Biochemist: The target is a VOC family protein from Actinomycetes, possibly just one domain of it: MSDRRVLDHVGMNVPDLEEAVAFFSAHFAAKEVFRLPRIDGGTQRLGAPDDAAFALVMLDIGGARVELIQWWSAGATGEAPPRADLPGGTHLGIEVDDVPGTLAALESVPGVGVVGRPVTFAEGPTPGMTNAFVTTPWGCLIELLSWGQPQQS

The starting design is a 71-residue minibinder: MSDDIFASEAERERFLADLAAARAIEESMKANGYGVNKREILGYLLFMVGDMKNADEIREEAKKFVAGLDA

Modelled complex:
């Protein structure tokens, strides 16, 4: 019998927990599973200074879990996440039915950046796939994708 | 719950705050329609009490607390 290995969740640090919850709820149908209110101290076991504080919200997006965490930590900076092409750069891939429509709605959201406009691949390993890329108001990279129908040629 | 299981008043106060946080998780699960998942709540509570000095006794108190959430 093989060992069970399941990705339980992905953690994302955010500068404002309520804004991030509202963003994912409004644009990706995220549902809140539970939240932990602010906890102060004892945080060295998490890799933070021991006098830091944090709060979190567990989100469910179509069966996958994303854990949003806001920290309050002395000496922390408000710098953006690493660029996508640097070590530590990551993104969330979120399947949506209408990639161009979702992008158009997101463009009107303050602080969202458009990185890559929709492309539908006629060939290659994923023919018929459409994707696009945006950054959240706090700089996280999101890939919007649809596996769609192959294009007629 | 006996005060003599804690190494200090600060440790006791932190444990009580951790119990309150576990209650908050329970309340948000209920409010969000997910039902209470005691295994998950206990996991977070045991994580929060981490390396308290009398860890076995504190873990047993945490288990008792979580067992009573739906009592």
């Amino acid at each position: 019998m093989s060992d069970r290995r399941v990705l339980d969740h992905v953690g994302m640090n955010v500068p404002d927990l309520e804004e991030a919850v509202a963003f994912f709820s409004a644009h990706f149908a995220a549902k809140e599973v539970f939240r932990l209110p602010r906890i102060d101290g004892g945080t060295q076991r998490l890799g933070a200074p021991d006098d830091a504080a944090f709060a979190l919200v567990m989100l469910d997006i179509g069966g996958a879990r994303v854990e949003l965490i806001q920290w309050w930590s002395a000496g922390a900076t408000g710098e953006a996440p690493p660029r996508a092409d640097l070590p530590g750069g990551t993104h969330l891939g979120i399947e949506v039915d209408d990639v161009p429509g979702t992008l158009a709605a997101l463009e009107s959201v303050p602080g969202v950046g458009v990185v890559g406009r929709p492309v539908t691949f006629a060939e290659g390993p994923t023919p018929g796939m459409t994707n696009a890329f945006v950054t959240t108001p706090w700089g996280c990279l999101i890939e919007l994708l649809s596996w769609g129908q192959p294009q007629q040629s | 719950m006996s005060d003599d299981i804690f190494a200090s008043e600060a440790e006791r106060e932190r444990f009580l705050a951790d119990l309150a946080a576990a209650r908050a998780i329970e309340e948000s699960m209920k409010a969000n329609g997910y039902g209470v998942n005691k295994r998950e709540i206990l996991g977070y509570l045991l994580f929060m009490v981490g390396d308290m000095k009398n860890a076995d006794e504190i873990r047993e108190e945490a288990k008792k607390f979580v067992a009573g959430l739906d009592a």

Where does it sit?

Structural biologist: Its first two helices lie against the target's strands, around Phe34 and Leu36, and the loop from Pro37 to Leu46. Target Arg65 and Glu67 provide charged groups nearby. All structures and outcomes here are computed, with nothing measured. Each trial is compared with the template, the best design so far.

Biochemist: Does E40L favour or disfavour binding?

Structural biologist: It is predicted to disfavour binding. Binder Glu40, in helix 2, forms a salt bridge with target Arg65. Leucine cannot supply that charge, which may be why the variant has no reliable placement.

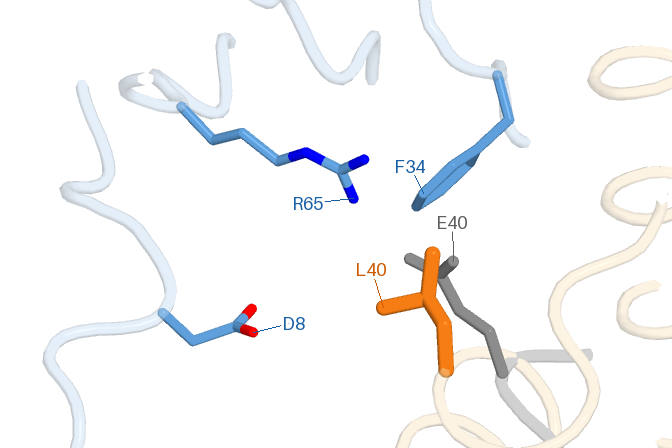
E40L near target Asp8, Phe34 and Arg65, with the old side chain gray, the new one orange and target residues blue. Only one of the repeated predictions is pictured each time, with dashes for its possible hydrogen bonds; the text follows the consensus of the predictions, so the two can differ.

Biochemist: Would I25Y with M29Q bind better or worse?

Structural biologist: Worse, by prediction. In helix 1, Ile25 and Met29 both rest against target Phe34, and Ile25 also meets target Leu36. Added bulk and polarity may suit this greasy patch poorly, but the variant's position is uncertain.

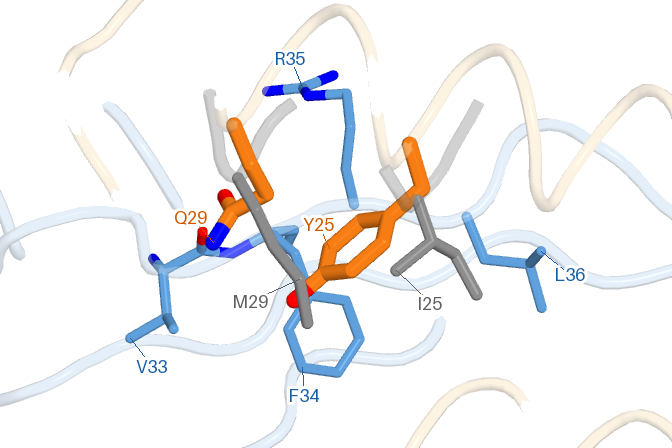
I25Y and M29Q laid onto the earlier design's pose, near target Phe34 and Leu36.

Biochemist: Does S28N with E40D improve binding, or is it a liability?

Structural biologist: A predicted liability. Binder Ser28, in helix 1, touches target Phe34 and hydrogen-bonds to the target's Arg35 backbone. Asparagine may be too large there, or aspartate too short to reach target Arg65. No dependable pose emerges to settle it.

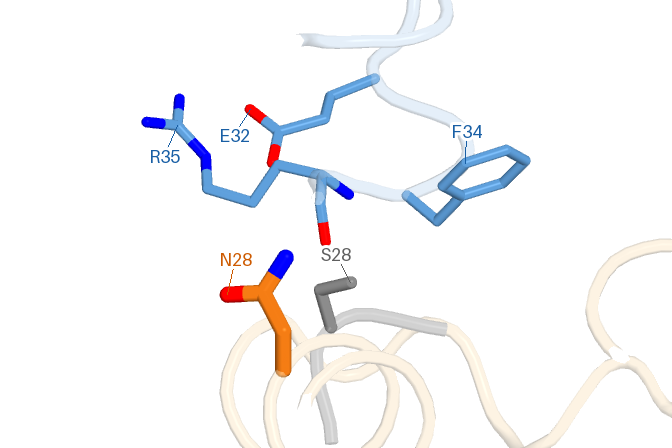
S28N beside target Glu32, Phe34 and Arg35.

Biochemist: True or false: A21E with S28K would boost affinity.

Structural biologist: False; predicted affinity falls, and the docking is uncertain. Binder Ala21 only grazes target Leu36, Pro37 and Ile39. Both changes put long, charged side chains where small ones faced hydrophobic residues, so either could be responsible.

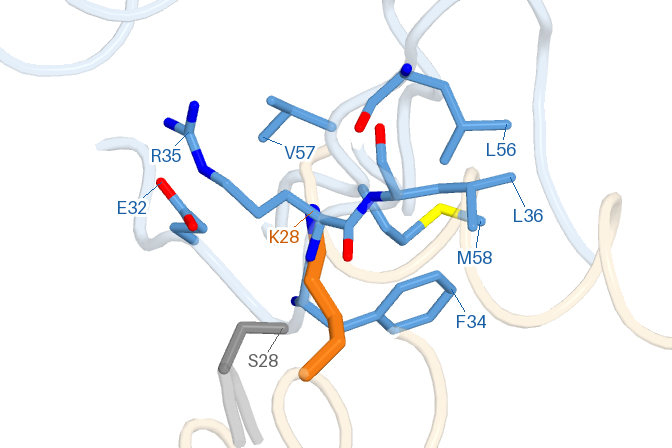
S28K laid onto the earlier design's pose, near target Phe34, Arg35 and Leu36.

Biochemist: What do R14E, S28D and N32K together do to binding?

Structural biologist: They disfavour it in the model, with no trustworthy pose. Binder Arg14 lies near the like charge of target Arg45, so reversing it could help. But Ser28 is replaced too, as is Asn32, which hydrogen-bonds to the side chain and backbone of target Glu32.

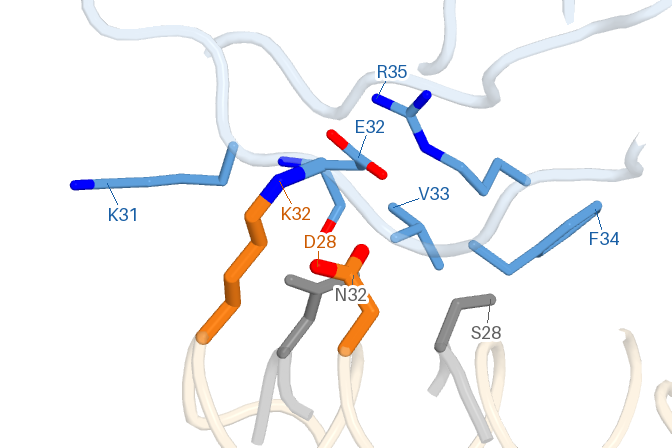
S28D and N32K near target Glu32, Phe34 and Arg35.

Biochemist: Is R14Q with I25L and E40A better or worse than the template?

Structural biologist: Predicted to be worse, and not reliably placed. Glutamine removes the like charge near target Arg45, but alanine cannot bridge to target Arg65, and leucine reshapes a side chain fitted against target Phe34 and Leu36. Their effects cannot be separated.

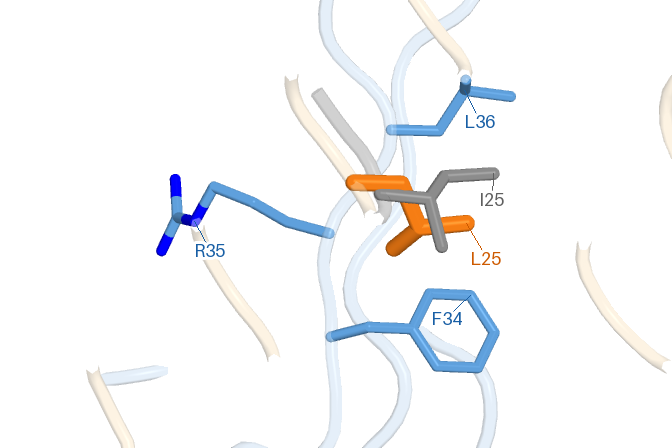
I25L laid onto the earlier design's pose, beside target Phe34, Arg35 and Leu36.

Biochemist: Is D18Y with M48L an improvement or a liability?

Structural biologist: A predicted improvement, and the new template. Asp18, in helix 1, had no lasting contact, whereas Tyr18 lies against target Ile39 and hydrogen-bonds to the target's Asp40 backbone. In helix 2, Leu48 meets target Phe54, replacing methionine's contacts with target Leu36 and the Arg45 backbone. Binder Asn32 gains a bond to the target's Val33 backbone, and Arg14 no longer sits near target Arg45. Better hydrophobic coverage plausibly helps, though neither change is tested alone.

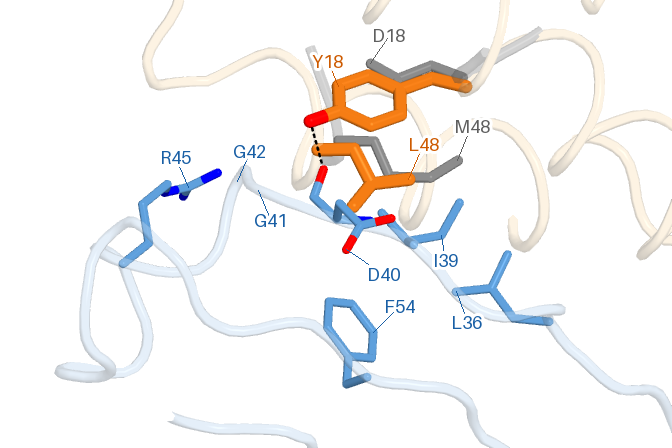
D18Y and M48L near target Leu36, Ile39, Asp40 and Phe54.

Biochemist: True or false: N32K with Y44W would raise affinity.

Structural biologist: False; computed affinity drops sharply, and the placement becomes uncertain. Binder Tyr44, in helix 2, nestles against target Phe34 and Leu56 and hydrogen-bonds to target Glu67. Tryptophan is larger and lacks that hydroxyl, while lysine is unlikely to reproduce Asn32's bonds to the target strand.

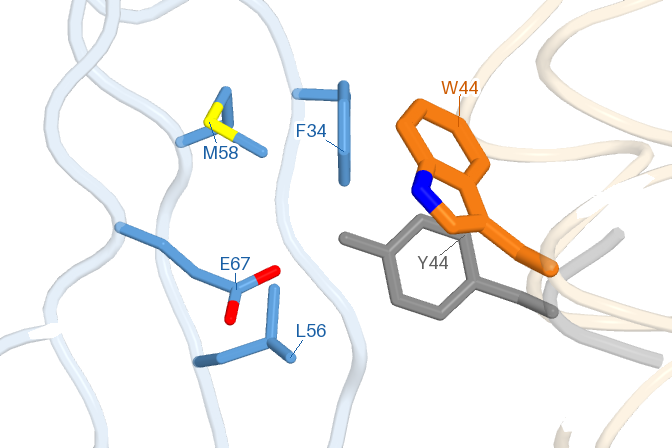
Y44W among target Phe34, Leu56, Met58 and Glu67.

Biochemist: Does L46V favour binding?

Structural biologist: It is predicted to leave binding about the same, so the template stays. Either side chain at this helix 2 position only brushes target Arg45. Binder Arg59 also comes near that like charge.

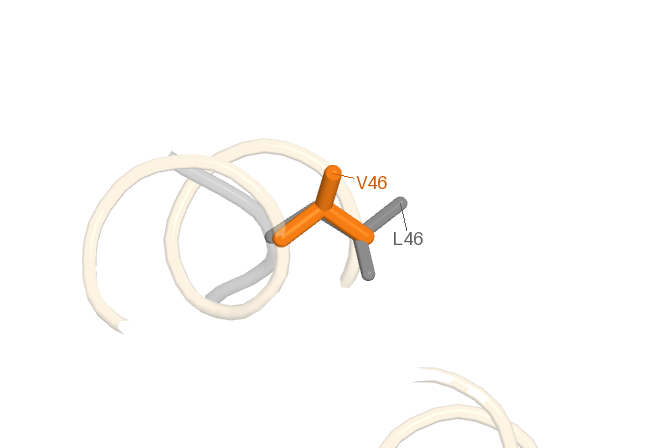
L46V, with no target residue close enough to draw.

Biochemist: Would E26Q with R59E bind better or worse?

Structural biologist: Better, by prediction, and both are kept. Neither position, in helices 1 and 3 respectively, holds a target contact before or after. Binder Leu46 gains a backbone hydrogen bond to target Arg45, while Tyr18 loses its bond to target Asp40. Negative charge at 59 might suit target Arg45 from a distance, but that is conjecture.

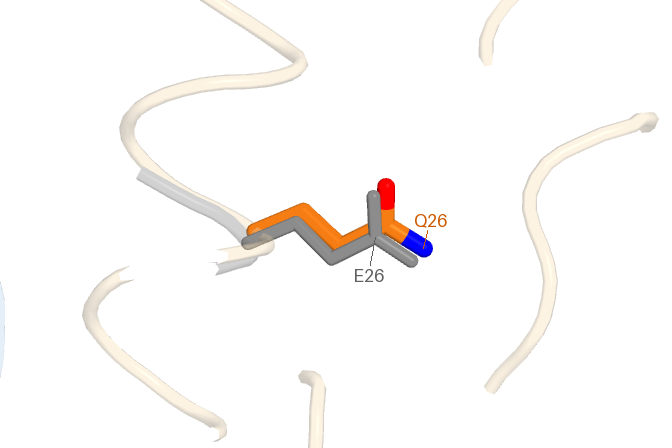
E26Q, with no target residue close enough to draw.

Biochemist: Does M52L improve binding or hinder it?

Structural biologist: It improves modelled binding and joins the template. Neither residue at this loop position keeps contact with the target. Neighbouring Asp51 gains a hydrogen bond to the target's Gly42 backbone, while binder Ala21 leaves target Ile39 and binder Leu46 loses its backbone bond. The benefit may be indirect, through how Asp51 is positioned.

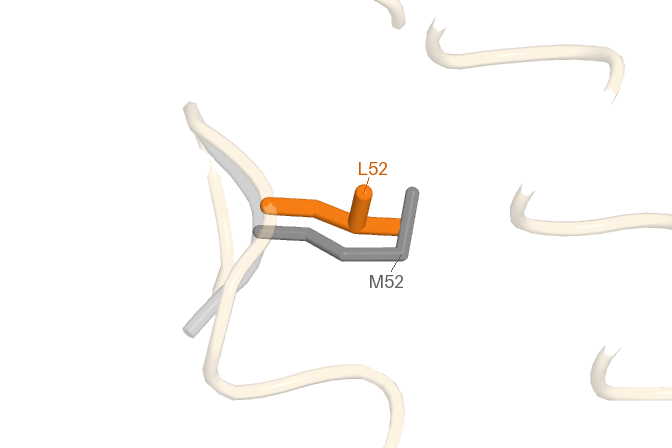
M52L, with no target residue close enough to draw.

Biochemist: True or false: S28H, L46F and E59R together would boost affinity.

Structural biologist: False; predicted affinity falls steeply, with no dependable pose. Histidine may crowd Ser28's place against target Phe34 and Arg35. But phenylalanine also enlarges a peripheral residue, and arginine restores positive charge at 59, so the cause is unresolved.

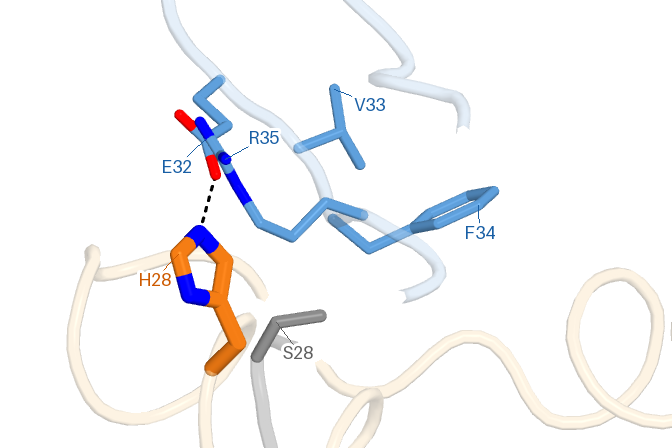
S28H near target Glu32, Val33, Phe34 and Arg35.

Biochemist: Do E40Y, L46V and D51Y together favour or disfavour binding?

Structural biologist: They strongly disfavour it in the prediction. Tyr40 still touches target Phe34, but trades the salt bridge for hydrogen bonds to target Asp8 and Arg65. Tyr51 contacts target Gln44 and Arg45 in place of Gly42, and binder Asn32 loses its bond to target Val33. With L46V neutral earlier, suspicion falls on replacing the acids, despite the new contacts.

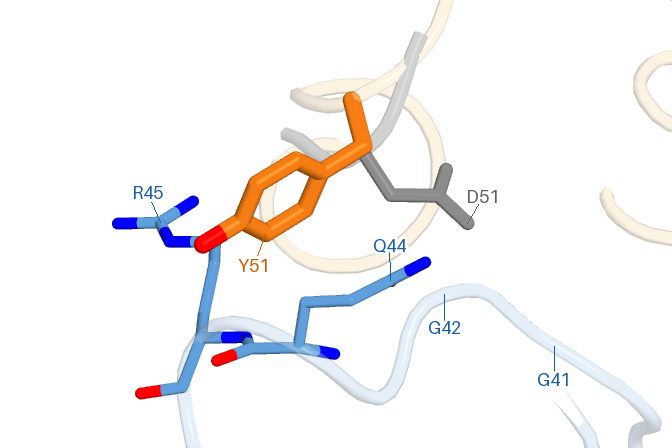
D51Y beside target Gly41, Gly42, Gln44 and Arg45.

Biochemist: Would A10E with A20E do better or worse?

Structural biologist: Neither; predicted binding is about the same, and the template stays. These helix 1 positions have no lasting target contact as alanine or glutamate.

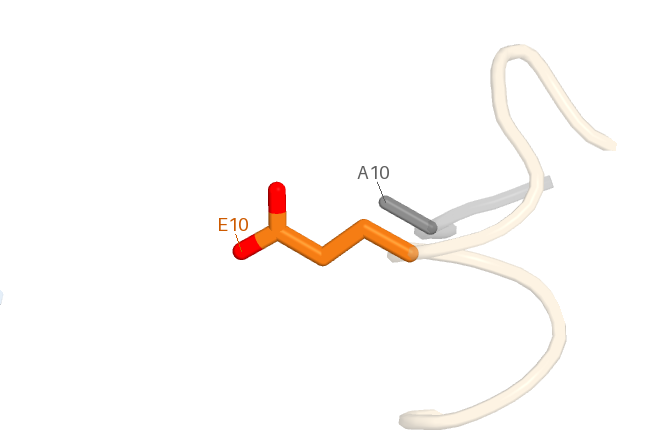
A10E, with no target residue close enough to draw.

Biochemist: Is S2N with A10E and G35P an improvement or a liability?

Structural biologist: An improvement in modelled binding, and all three are carried forward. None engages the target before or after, so contacts don't explain it. Proline might stiffen the loop between helices 1 and 2, but its effect isn't isolated.

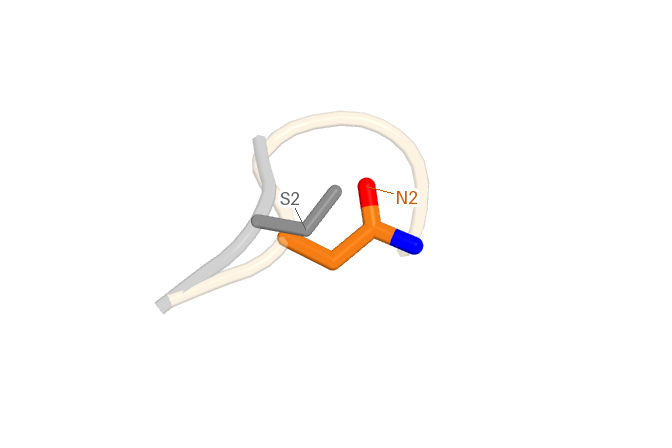
S2N, with no target residue close enough to draw.

Biochemist: True or false: A24K, E40Q and D51L together would raise affinity.

Structural biologist: False; expected affinity drops greatly. In this template, Asp51 hydrogen-bonds to the target backbone from Gly42 to Gln44 and to the Thr43 side chain, whereas leucine merely touches Gly42. Gln40 loses the salt bridge, and Lys24 loses alanine's contact with target Pro37. Binder Tyr18 and Ser28 also lose their bonds to the target backbone. New bonds from binder Arg14 to target Asp40 and binder Tyr34 to target Asp60 apparently cannot compensate.

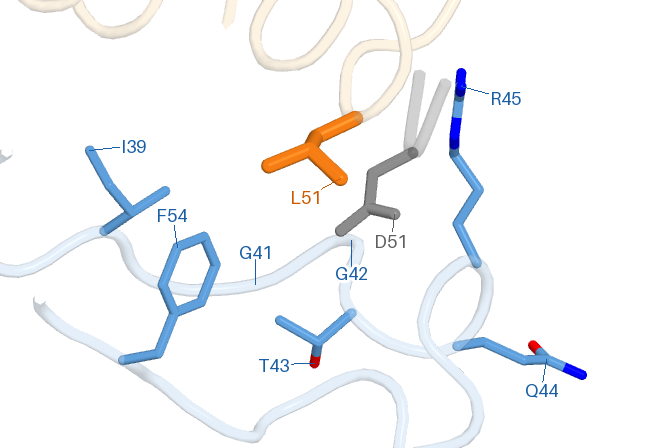
D51L beside target Gly41, Gly42, Thr43 and Gln44.

Biochemist: Does L46V with L48N favour or disfavour binding?

Structural biologist: It is predicted to disfavour binding strongly. Leu48 fits against target Ile39 and Phe54, while asparagine only skims target Arg45, Leu46 and Phe54. Binder Val46 loses touch with the target, and Tyr18 and Asn32 lose hydrogen bonds, despite new contacts from Ala21 and Phe47. Since L46V alone was neutral on an earlier template, the polar residue at 48 is the likelier cause.

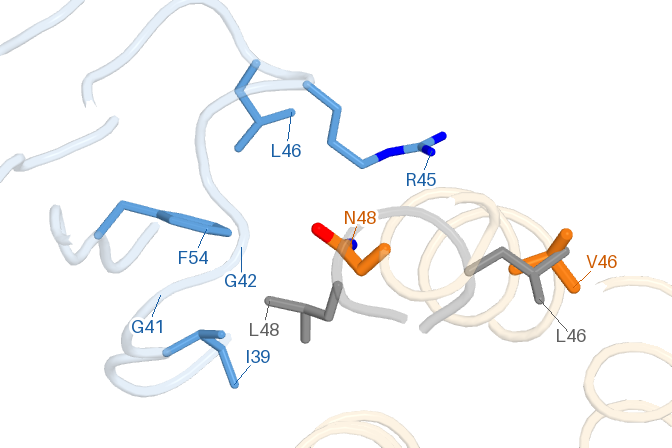
L48N and L46V near target Ile39, Arg45, Leu46 and Phe54.

Biochemist: Which design is best overall?

Structural biologist: The one carrying S2N, A10E, D18Y, E26Q, G35P, M48L, M52L and R59E. It is predicted to bind far better than the start, with a confidently modelled interface: MNDDIFASEEERERFLAYLAAARAIQESMKANGYPVNKREILGYLLFLVGDLKNADEIEEEAKKFVAGLDA

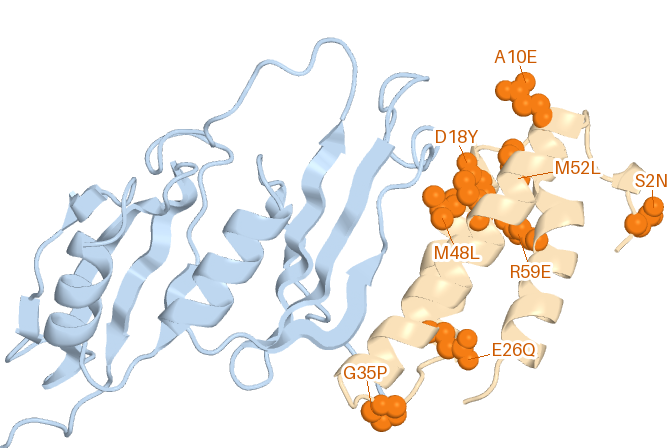
The final complex, with the target pale blue, the binder pale orange and side chains that differ from the start as orange spheres.

Biochemist: So what does this target want from a binder?

Structural biologist: The predictions favour hydrophobic cover for two patches: binder Ile25, Met29 and Tyr44 around target Phe34, and binder Tyr18, Phe47 and Leu48 around target Ile39 and Phe54. They also favour well-placed polar groups: Ser28 and Asn32 bonding to the target strand, Tyr44's hydroxyl at target Glu67, Glu40 pairing with target Arg65, and Asp51 holding the target's glycine-rich loop. Small Ala24 fits against target Pro37, and changes outside the interface, such as M52L, can help too.

They argue against enlarging Ser28, replacing the acids at 40 and 51, or making 48 polar. Of those warnings, only the one at 40 rests on a change tried alone; the others are inferred from combinations.